# Changing a nanobody against a DUF4440 domain-containing protein

The target was a bacterial DUF4440 domain-containing protein: MKHTEGAEQAILAAAEQLVTAFSHHDREAYFAAFSADATFIFHNLDRRLTNRAEYEAEWALWETRDGFRVHACRSSDRNLQIAGGVGIFTHSVETQAEFGGEVSTSRERETIVFEKATDGRWLAIHEHLSRAE

The starting nanobody, numbered sequentially along its chain, was: QGQLVESGGGLVQPGGSLRLSCADAGDGFSSYIMAWYRQAPGKERELVARINRGGKTTYADFVKGRFTISRDNAKSTLYLQMNSLKPEDTAMYYCARNDTKFSRGPLYYWGQGTRVTVSA

Predicted structure:
């Protein structure tokens, strides 16, 4: 009971820190929230990204080629399931992102899976986004 | 189905001009950010020019005022007027549209390209 509550608080804090870093376009803090071996499924790409470095490369390309910038991200409908040493965090996100000099709003559902690293931090090991309409 | 078809490429002498066109057979052309990219052999695909929904344009530094991007939303067509062409402009030129409804970067839809060759 107490150990599960402590893990729940730690995972929710890690998720909040991840979302906050993303919302401020803080690339360093955002990617530090992920395990080096994290995997990603984004429906704007036709392939699964197999590690953090691949996602970092995509992000850098979006910045230079496309003028990508996150201006805001609002998290709602947050849920956490803890099972077998991992935390499955789900939420709805509304993101204001810039591309081509124009800011647009997206609405997505996001799953982030957290695992406790050997140093005791909870790191994201998988992120999956889908369109919410 | 939304399909982008480029035309207007060809062989031209240095200093010449070409006008590229890109017809979008799909719905919703006016709601996309449109761009021209190019790729020379052995090089990565690079931005040439971008035009947003409202007509604001952005150009790569190498363009230096020689190219003009424009769009005709009524005809669902994107254009690139290329003047003062140089051998360095030799490349396959691609039309792209971008769906900006995703938070993890843009989703690009690409045409098949039109070849531009600038040689004496």
């Amino acid at each position: 009971m107490k150990h599960t509550e402590g893990a729940e608080q730690a995972i929710l804090a890690a998720a909040e820190q991840l979302v906050t870093a993303f919302s401020h376009h803080d690339r360093e803090a955002y990617f530090a929230a992920f395990s080096a071996d994290a995997t990603f499924i984004f429906h704007n790409l036709d392939r699964r990204l197999t590690n953090r470095a691949e996602y970092e490369a995509e992000w850098a390309l979006w910045e230079t080629r496309d003028g990508f910038r996150v201006h805001a991200c609002r998290s709602s409908d947050r849920n956490l399931q803890i099972a077998g040493g991992v935390g499955i965090f789900t939420h709805s996100v509304e993101t204001q992102a810039e591309f081509g000099g124009e800011v647009s709003t997206s609405r997505e559902r996001e799953t982030i899976v957290f695992e406790k690293a050997t140093d005791g931090r909870w790191l994201a090991i998988h992120e999956h986004l889908s369109r919410a309409e | 189905q939304g399909q982008l078809v480029e035309s207007g490429g060809g062989l031209v002498q240095p200093g010449g001009s070409l006008r590229l066109s890109c017809a979008d057979a799909g719905d919703g052309f006016s709601s996309y950010i449109m761009a021209w990219y190019r790729q020379a052999p052995g090089k990565e695909r690079e931005l040439v020019a971008r035009i947003n929904r409202g007509g604001k344009t952005t150009y790569a530094d190498f363009v230096k005022g020689r190219f003009t991007i424009s769009r005709d939303n009524a005809k669902s067509t994107l254009y690139l007027q290329m003047n003062s062409l140089k051998p360095e402009d030799t490349a396959m030129y691609y039309c792209a549209r971008n769906d900006t409804k995703f938070s993890r970067g843009p989703l690009y839809y690409w045409g098949q390209g039109t070849r531009v060759t600038v040689s004496a």

Every structure and outcome here was predicted by a model, not measured in an experiment.

## 1. T100V, K101G and R104K

Predicted binding improved under T100V, K101G and R104K, and this mutant became the reference. Like the arginine, binder K104 sat among the target's F22, F42, W62 and L129 and formed salt bridges with E110 and E127, though hydrogen bonds to Y30 and Y55 were lost. Binder V100 traded a hydrogen bond with target S104 for contact with F99, while the backbone of binder G101 bonded to that serine instead. No single change could be credited.

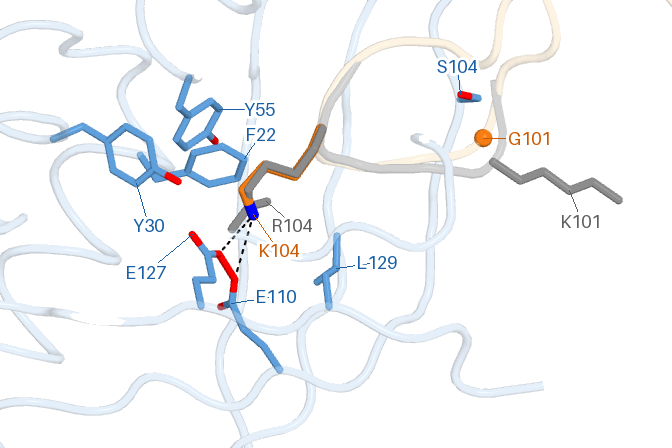
R104K and K101G with target Y30, S104, E110 and E127 (old side chains gray, new ones orange, target residues blue). Each close-up shows one of several predicted models, with close polar atoms joined by dashes; the text follows the consensus of the predictions, so the two can differ.

## 2. R53M and Y108H

The R53M and Y108H mutant was predicted to bind more weakly than the reference. The neutral methionine lost binder R53's salt bridge to target E102. Binder H108 kept a hydrogen bond to target D66 but not the tyrosine's contacts with R65 and F99. Either loss may have mattered.

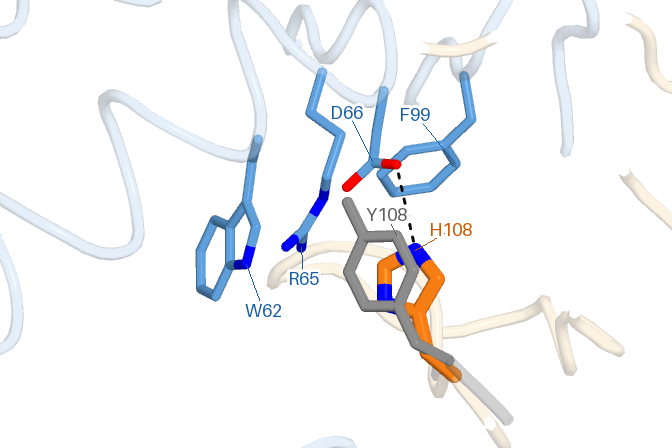
Y108H with target W62, R65, D66 and F99.

## 3. R50Y, K104E and Y108L

With R50Y, K104E and Y108L, the complex was expected to be far less stable. No reliable pose emerged. Binder K104 had paired with target E110 and E127, which would probably repel a glutamate. The other changes also removed side chains that had bonded to target D66.

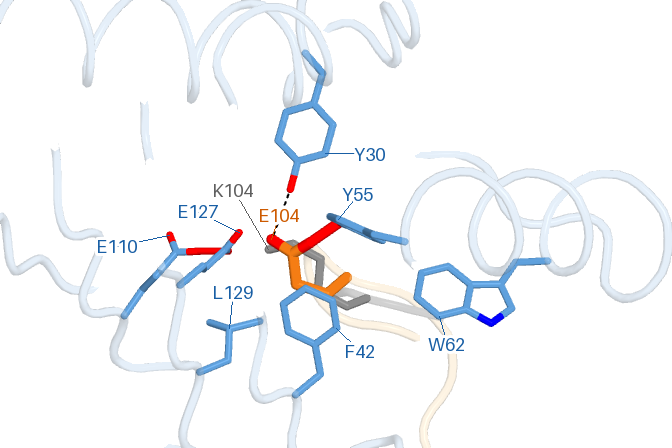
K104E with target F42, W62, E110 and E127.

## 4. R50Y and G105Y

The computed effect of R50Y and G105Y was unfavorable. Binder Y50 lost the arginine's salt bridge to target D66. The pose shifted, with binder Y105 entering the target's aromatic pocket and binder K104 moving toward target T95, S106 and E108. Filling the pocket apparently did not make up for the disruption.

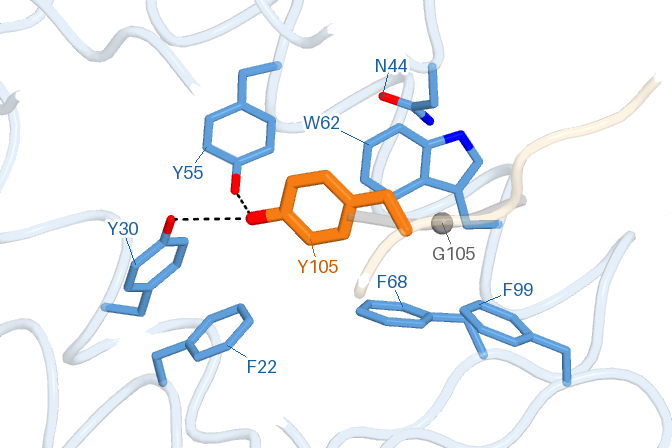
G105Y with target F22, Y30, Y55 and W62.

## 5. F102L, S103Q and P106V

Modelled binding was greatly impaired under F102L, S103Q and P106V. Binder S103 had fitted against target F22 and T95 and hydrogen-bonded to E108, where glutamine may have been too long. The binder's F102 and P106 had also touched the target, and without a dependable pose the cause stayed unclear.

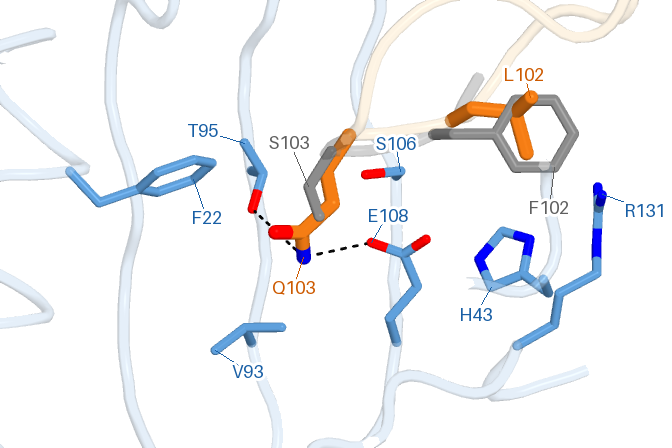
S103Q and F102L with target F22, H43, T95 and E108.

## 6. N98I and F102Y

The N98I and F102Y mutant was predicted to bind more strongly and became the reference. Binder Y102 kept its ring against target H43 and N44 and added a hydrogen bond to R131, plausibly through its hydroxyl. That gain may have outweighed the losses: binder I98 no longer touched target F99, and binder Y37 and R50 gave up bonds to target D66.

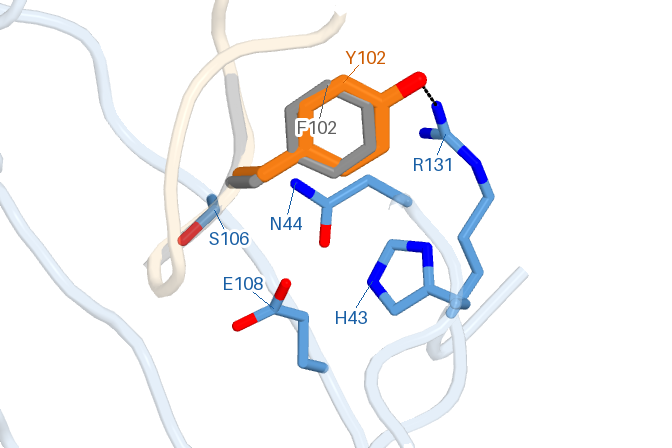
F102Y with target H43, N44 and R131.

## 7. P106G and Y108H

With P106G and Y108H, the complex was expected to be more stable, and both changes joined the reference. Binder P106 had rested against target D66 and F99, whereas glycine made a backbone hydrogen bond to target N44, replacing one from binder G105. Binder H108 bonded to target D66 and touched F99, and binder Y37 regained its D66 bond. Glycine's flexibility may have let the loop settle, though neither change was tested alone.

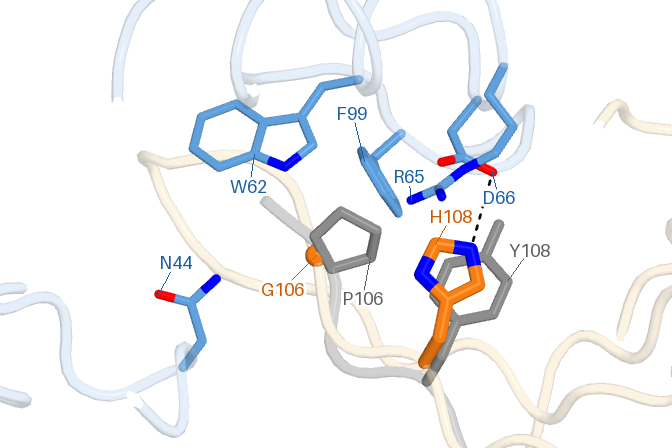
Y108H and P106G with target N44, D66 and F99.

## 8. Y102E and G105V

The computed effect of Y102E and G105V was strongly unfavorable, and the binder could not be placed reliably. Glutamate removed the ring that had lain against target H43 and N44. Valine added a branched side chain where glycine had only grazed the target, possibly straining the loop.

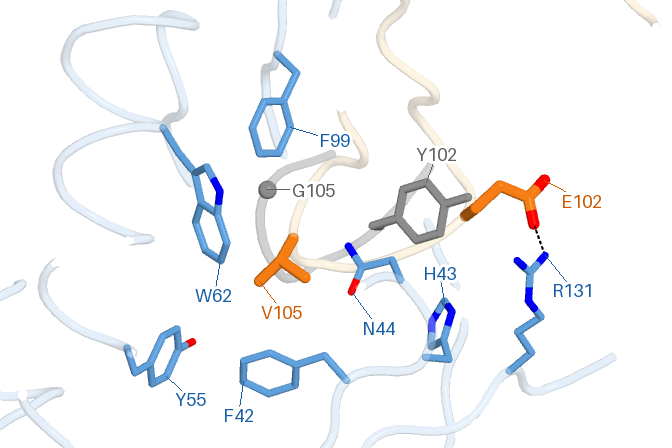
Y102E and G105V with target H43, N44 and W62.

## 9. S103W and G105W

Predicted binding was severely impaired under S103W and G105W. No trustworthy pose was found. Tryptophans on both sides of binder K104 probably crowded the pocket entrance, and the serine hydroxyl that had bonded to target E108 was gone.

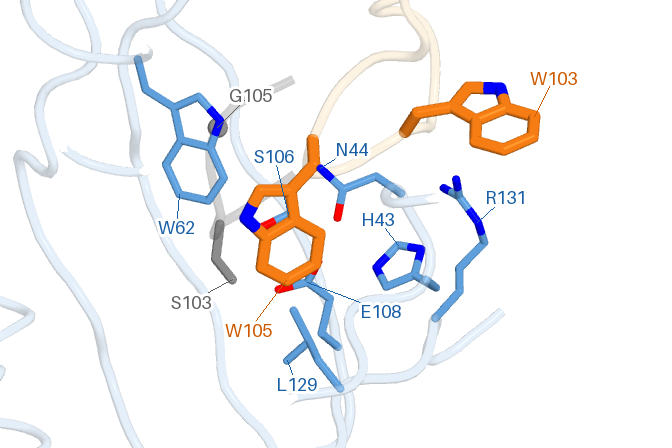
S103W and G105W laid onto the earlier design's pose, with target N44, W62 and E108.

## 10. G105S and G106P

The G105S and G106P mutant was predicted to bind far more weakly than the reference. Binder S105 took over the backbone bond to target N44, and the proline returned to target D66 and F99. Binder Y37 lost its D66 bond, and binder S103 left target F22. Other contacts formed, however, so the contacts did not explain so large a drop.

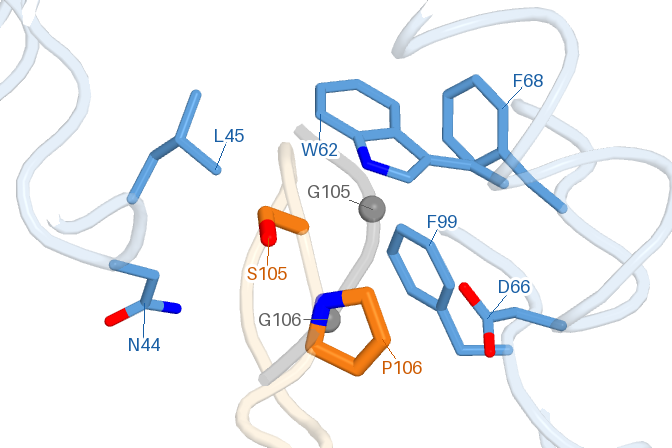
G105S and G106P with target N44, W62, D66 and F99.

## 11. I33Y and G106P

With I33Y and G106P, the complex was expected to be much less stable. Binder Y33 kept the contact with target E102 and added a hydrogen bond to it. The proline, however, lost glycine's backbone bond to target N44, and binder H108 parted from target F99. An extra hydrogen bond did not guarantee a better design.

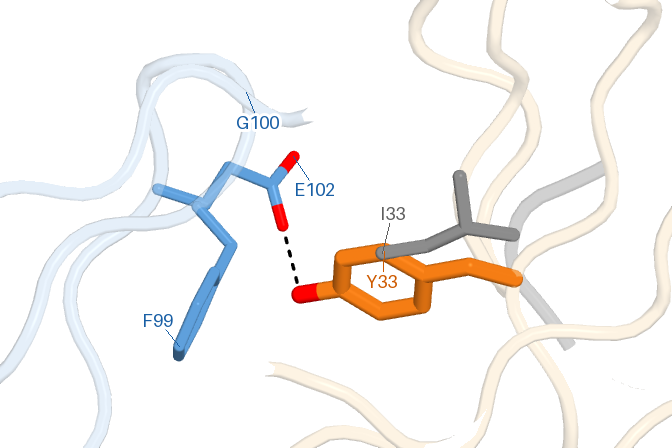
I33Y with target F99, G100 and E102.

## 12. G101T, K104F and G105F

The computed effect of G101T, K104F and G105F was unfavorable. Both new rings found hydrophobic partners, including target W62, but binder F104 could not replace the salt bridges to target E110 and E127. Binder T101 also lost the backbone bond to target S104. Nonpolar contact seemed a poor substitute for these polar interactions.

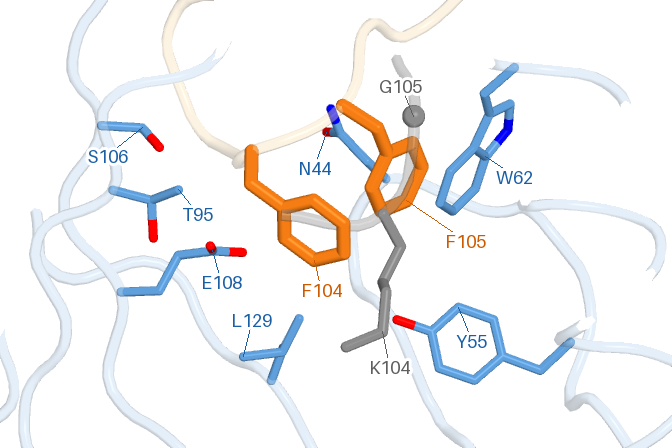
K104F and G105F with target N44, W62, T95 and L129, the old binder laid onto the new pose.

## 13. G101L and G106P

Modelled binding was greatly impaired under G101L and G106P. The glycines' backbone bonds to target S104 and N44 disappeared, and the leucine only brushed target T105 and S106. Binder R53 also lost its salt bridge to target E102, suggesting that the disturbance spread beyond the CDR3 loop.

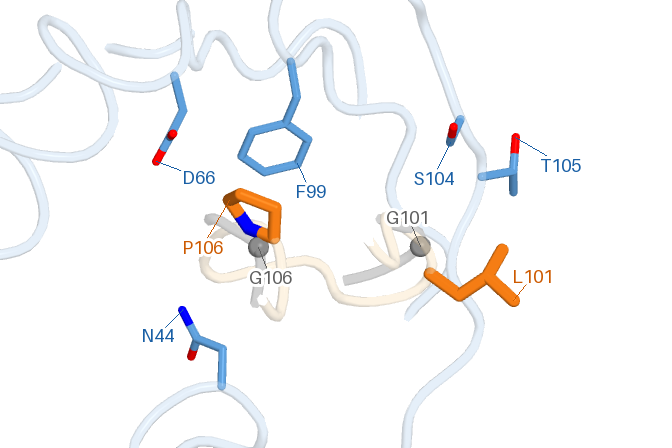
G106P and G101L with target N44, F99, S104 and T105.

## 14. R50T and V100Y

The R50T and V100Y mutant was predicted to bind much more weakly than the reference. The short threonine lost binder R50's hydrogen bond to the backbone of target G100. Binder Y100 touched target F99 and G100, but the binder's G101 and G106 lost their backbone bonds, perhaps because the larger ring displaced the loop.

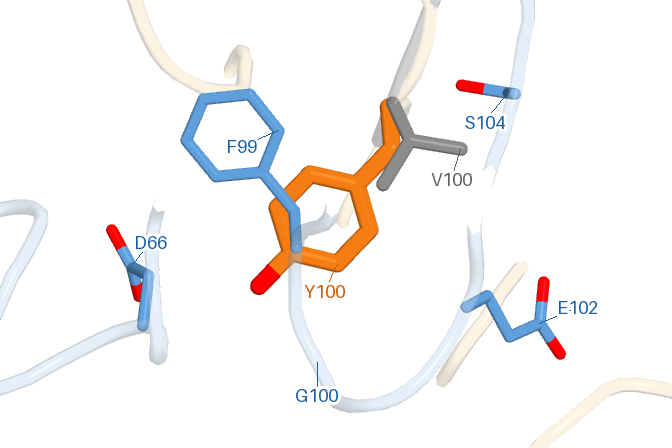
V100Y with target F99, G100 and S104.

## 15. V100W, G105L and G106F

With V100W, G105L and G106F, the complex was expected to be far less stable. No convincing pose remained. Binder V100 had nestled against target F99 and S104, and binder G106 had bonded to target N44. Enlarging three small residues together probably kept the loop from fitting.

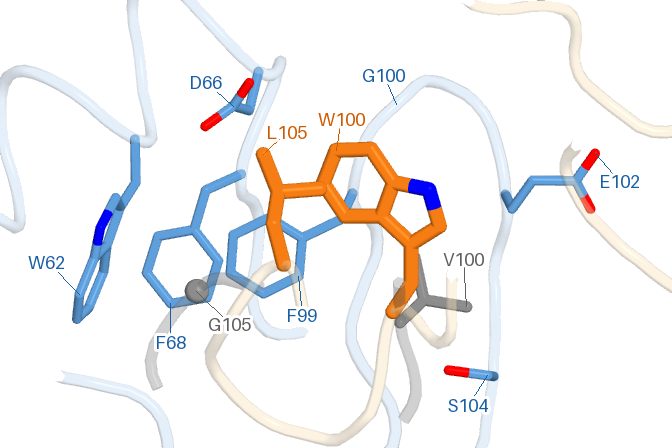
V100W and G105L with target W62, F68, F99 and S104.

## 16. V100T and G106P

The computed effect of V100T and G106P was strongly unfavorable. Binder T100 stayed against target F99 and hydrogen-bonded to target S104, but binder G101 lost its own bond to that serine. Proline again removed the backbone bond to target N44. Every mutant that restored binder P106 fared far worse, which implicated it, although it never came alone.

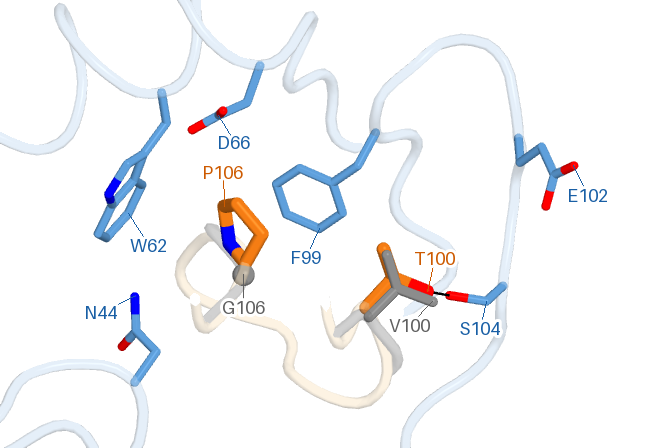
V100T and G106P with target N44, D66, F99 and S104.

## The best design

Mutant 7 was the best overall and was predicted to bind far better than the start. It carried N98I, T100V, K101G, F102Y, R104K, P106G and Y108H.

Its sequence was: QGQLVESGGGLVQPGGSLRLSCADAGDGFSSYIMAWYRQAPGKERELVARINRGGKTTYADFVKGRFTISRDNAKSTLYLQMNSLKPEDTAMYYCARIDVGYSKGGLHYWGQGTRVTVSA

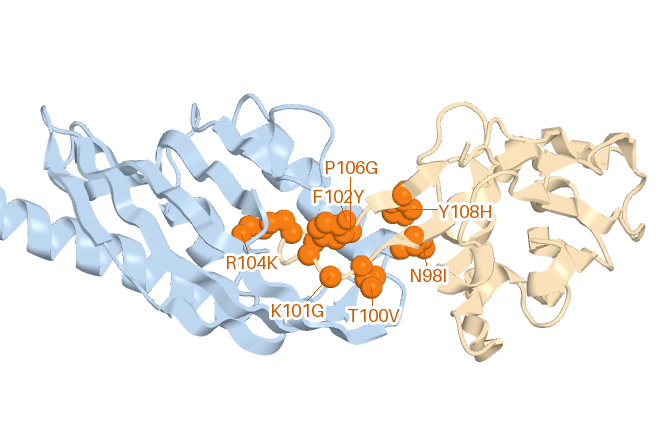
The whole final complex, with the target pale blue, the binder pale orange and side chains that differ from the start as orange spheres.

## What this target wanted from a binder

The predictions favored an interface carried by CDR3. At its center, binder position 104 suited a long, positive side chain: lysine laid its hydrocarbon stem among the target's aromatic residues and paired its charge with target E110 and E127. Beside it, the favored design had a small hydroxyl side chain at binder 103 for target E108 and an aromatic ring at binder 102 for target H43 and N44.

Around this core, the predictions favored glycine at binder 101, 105 and 106, apparently leaving the backbone free to bond with target S104 and N44. Aliphatic residues at binder 98 and 100 met target F99. At the rim, binder Y37 and H108 hydrogen-bonded to target D66, while the binder's R50 and R53 reached target G100 and E102.

The predictions disfavored mutants that removed the positive charge at binder 104, replaced those rim arginines, enlarged the loop's small residues or restored proline at binder 106. Because changes always came in groups, each of these preferences remained an inference.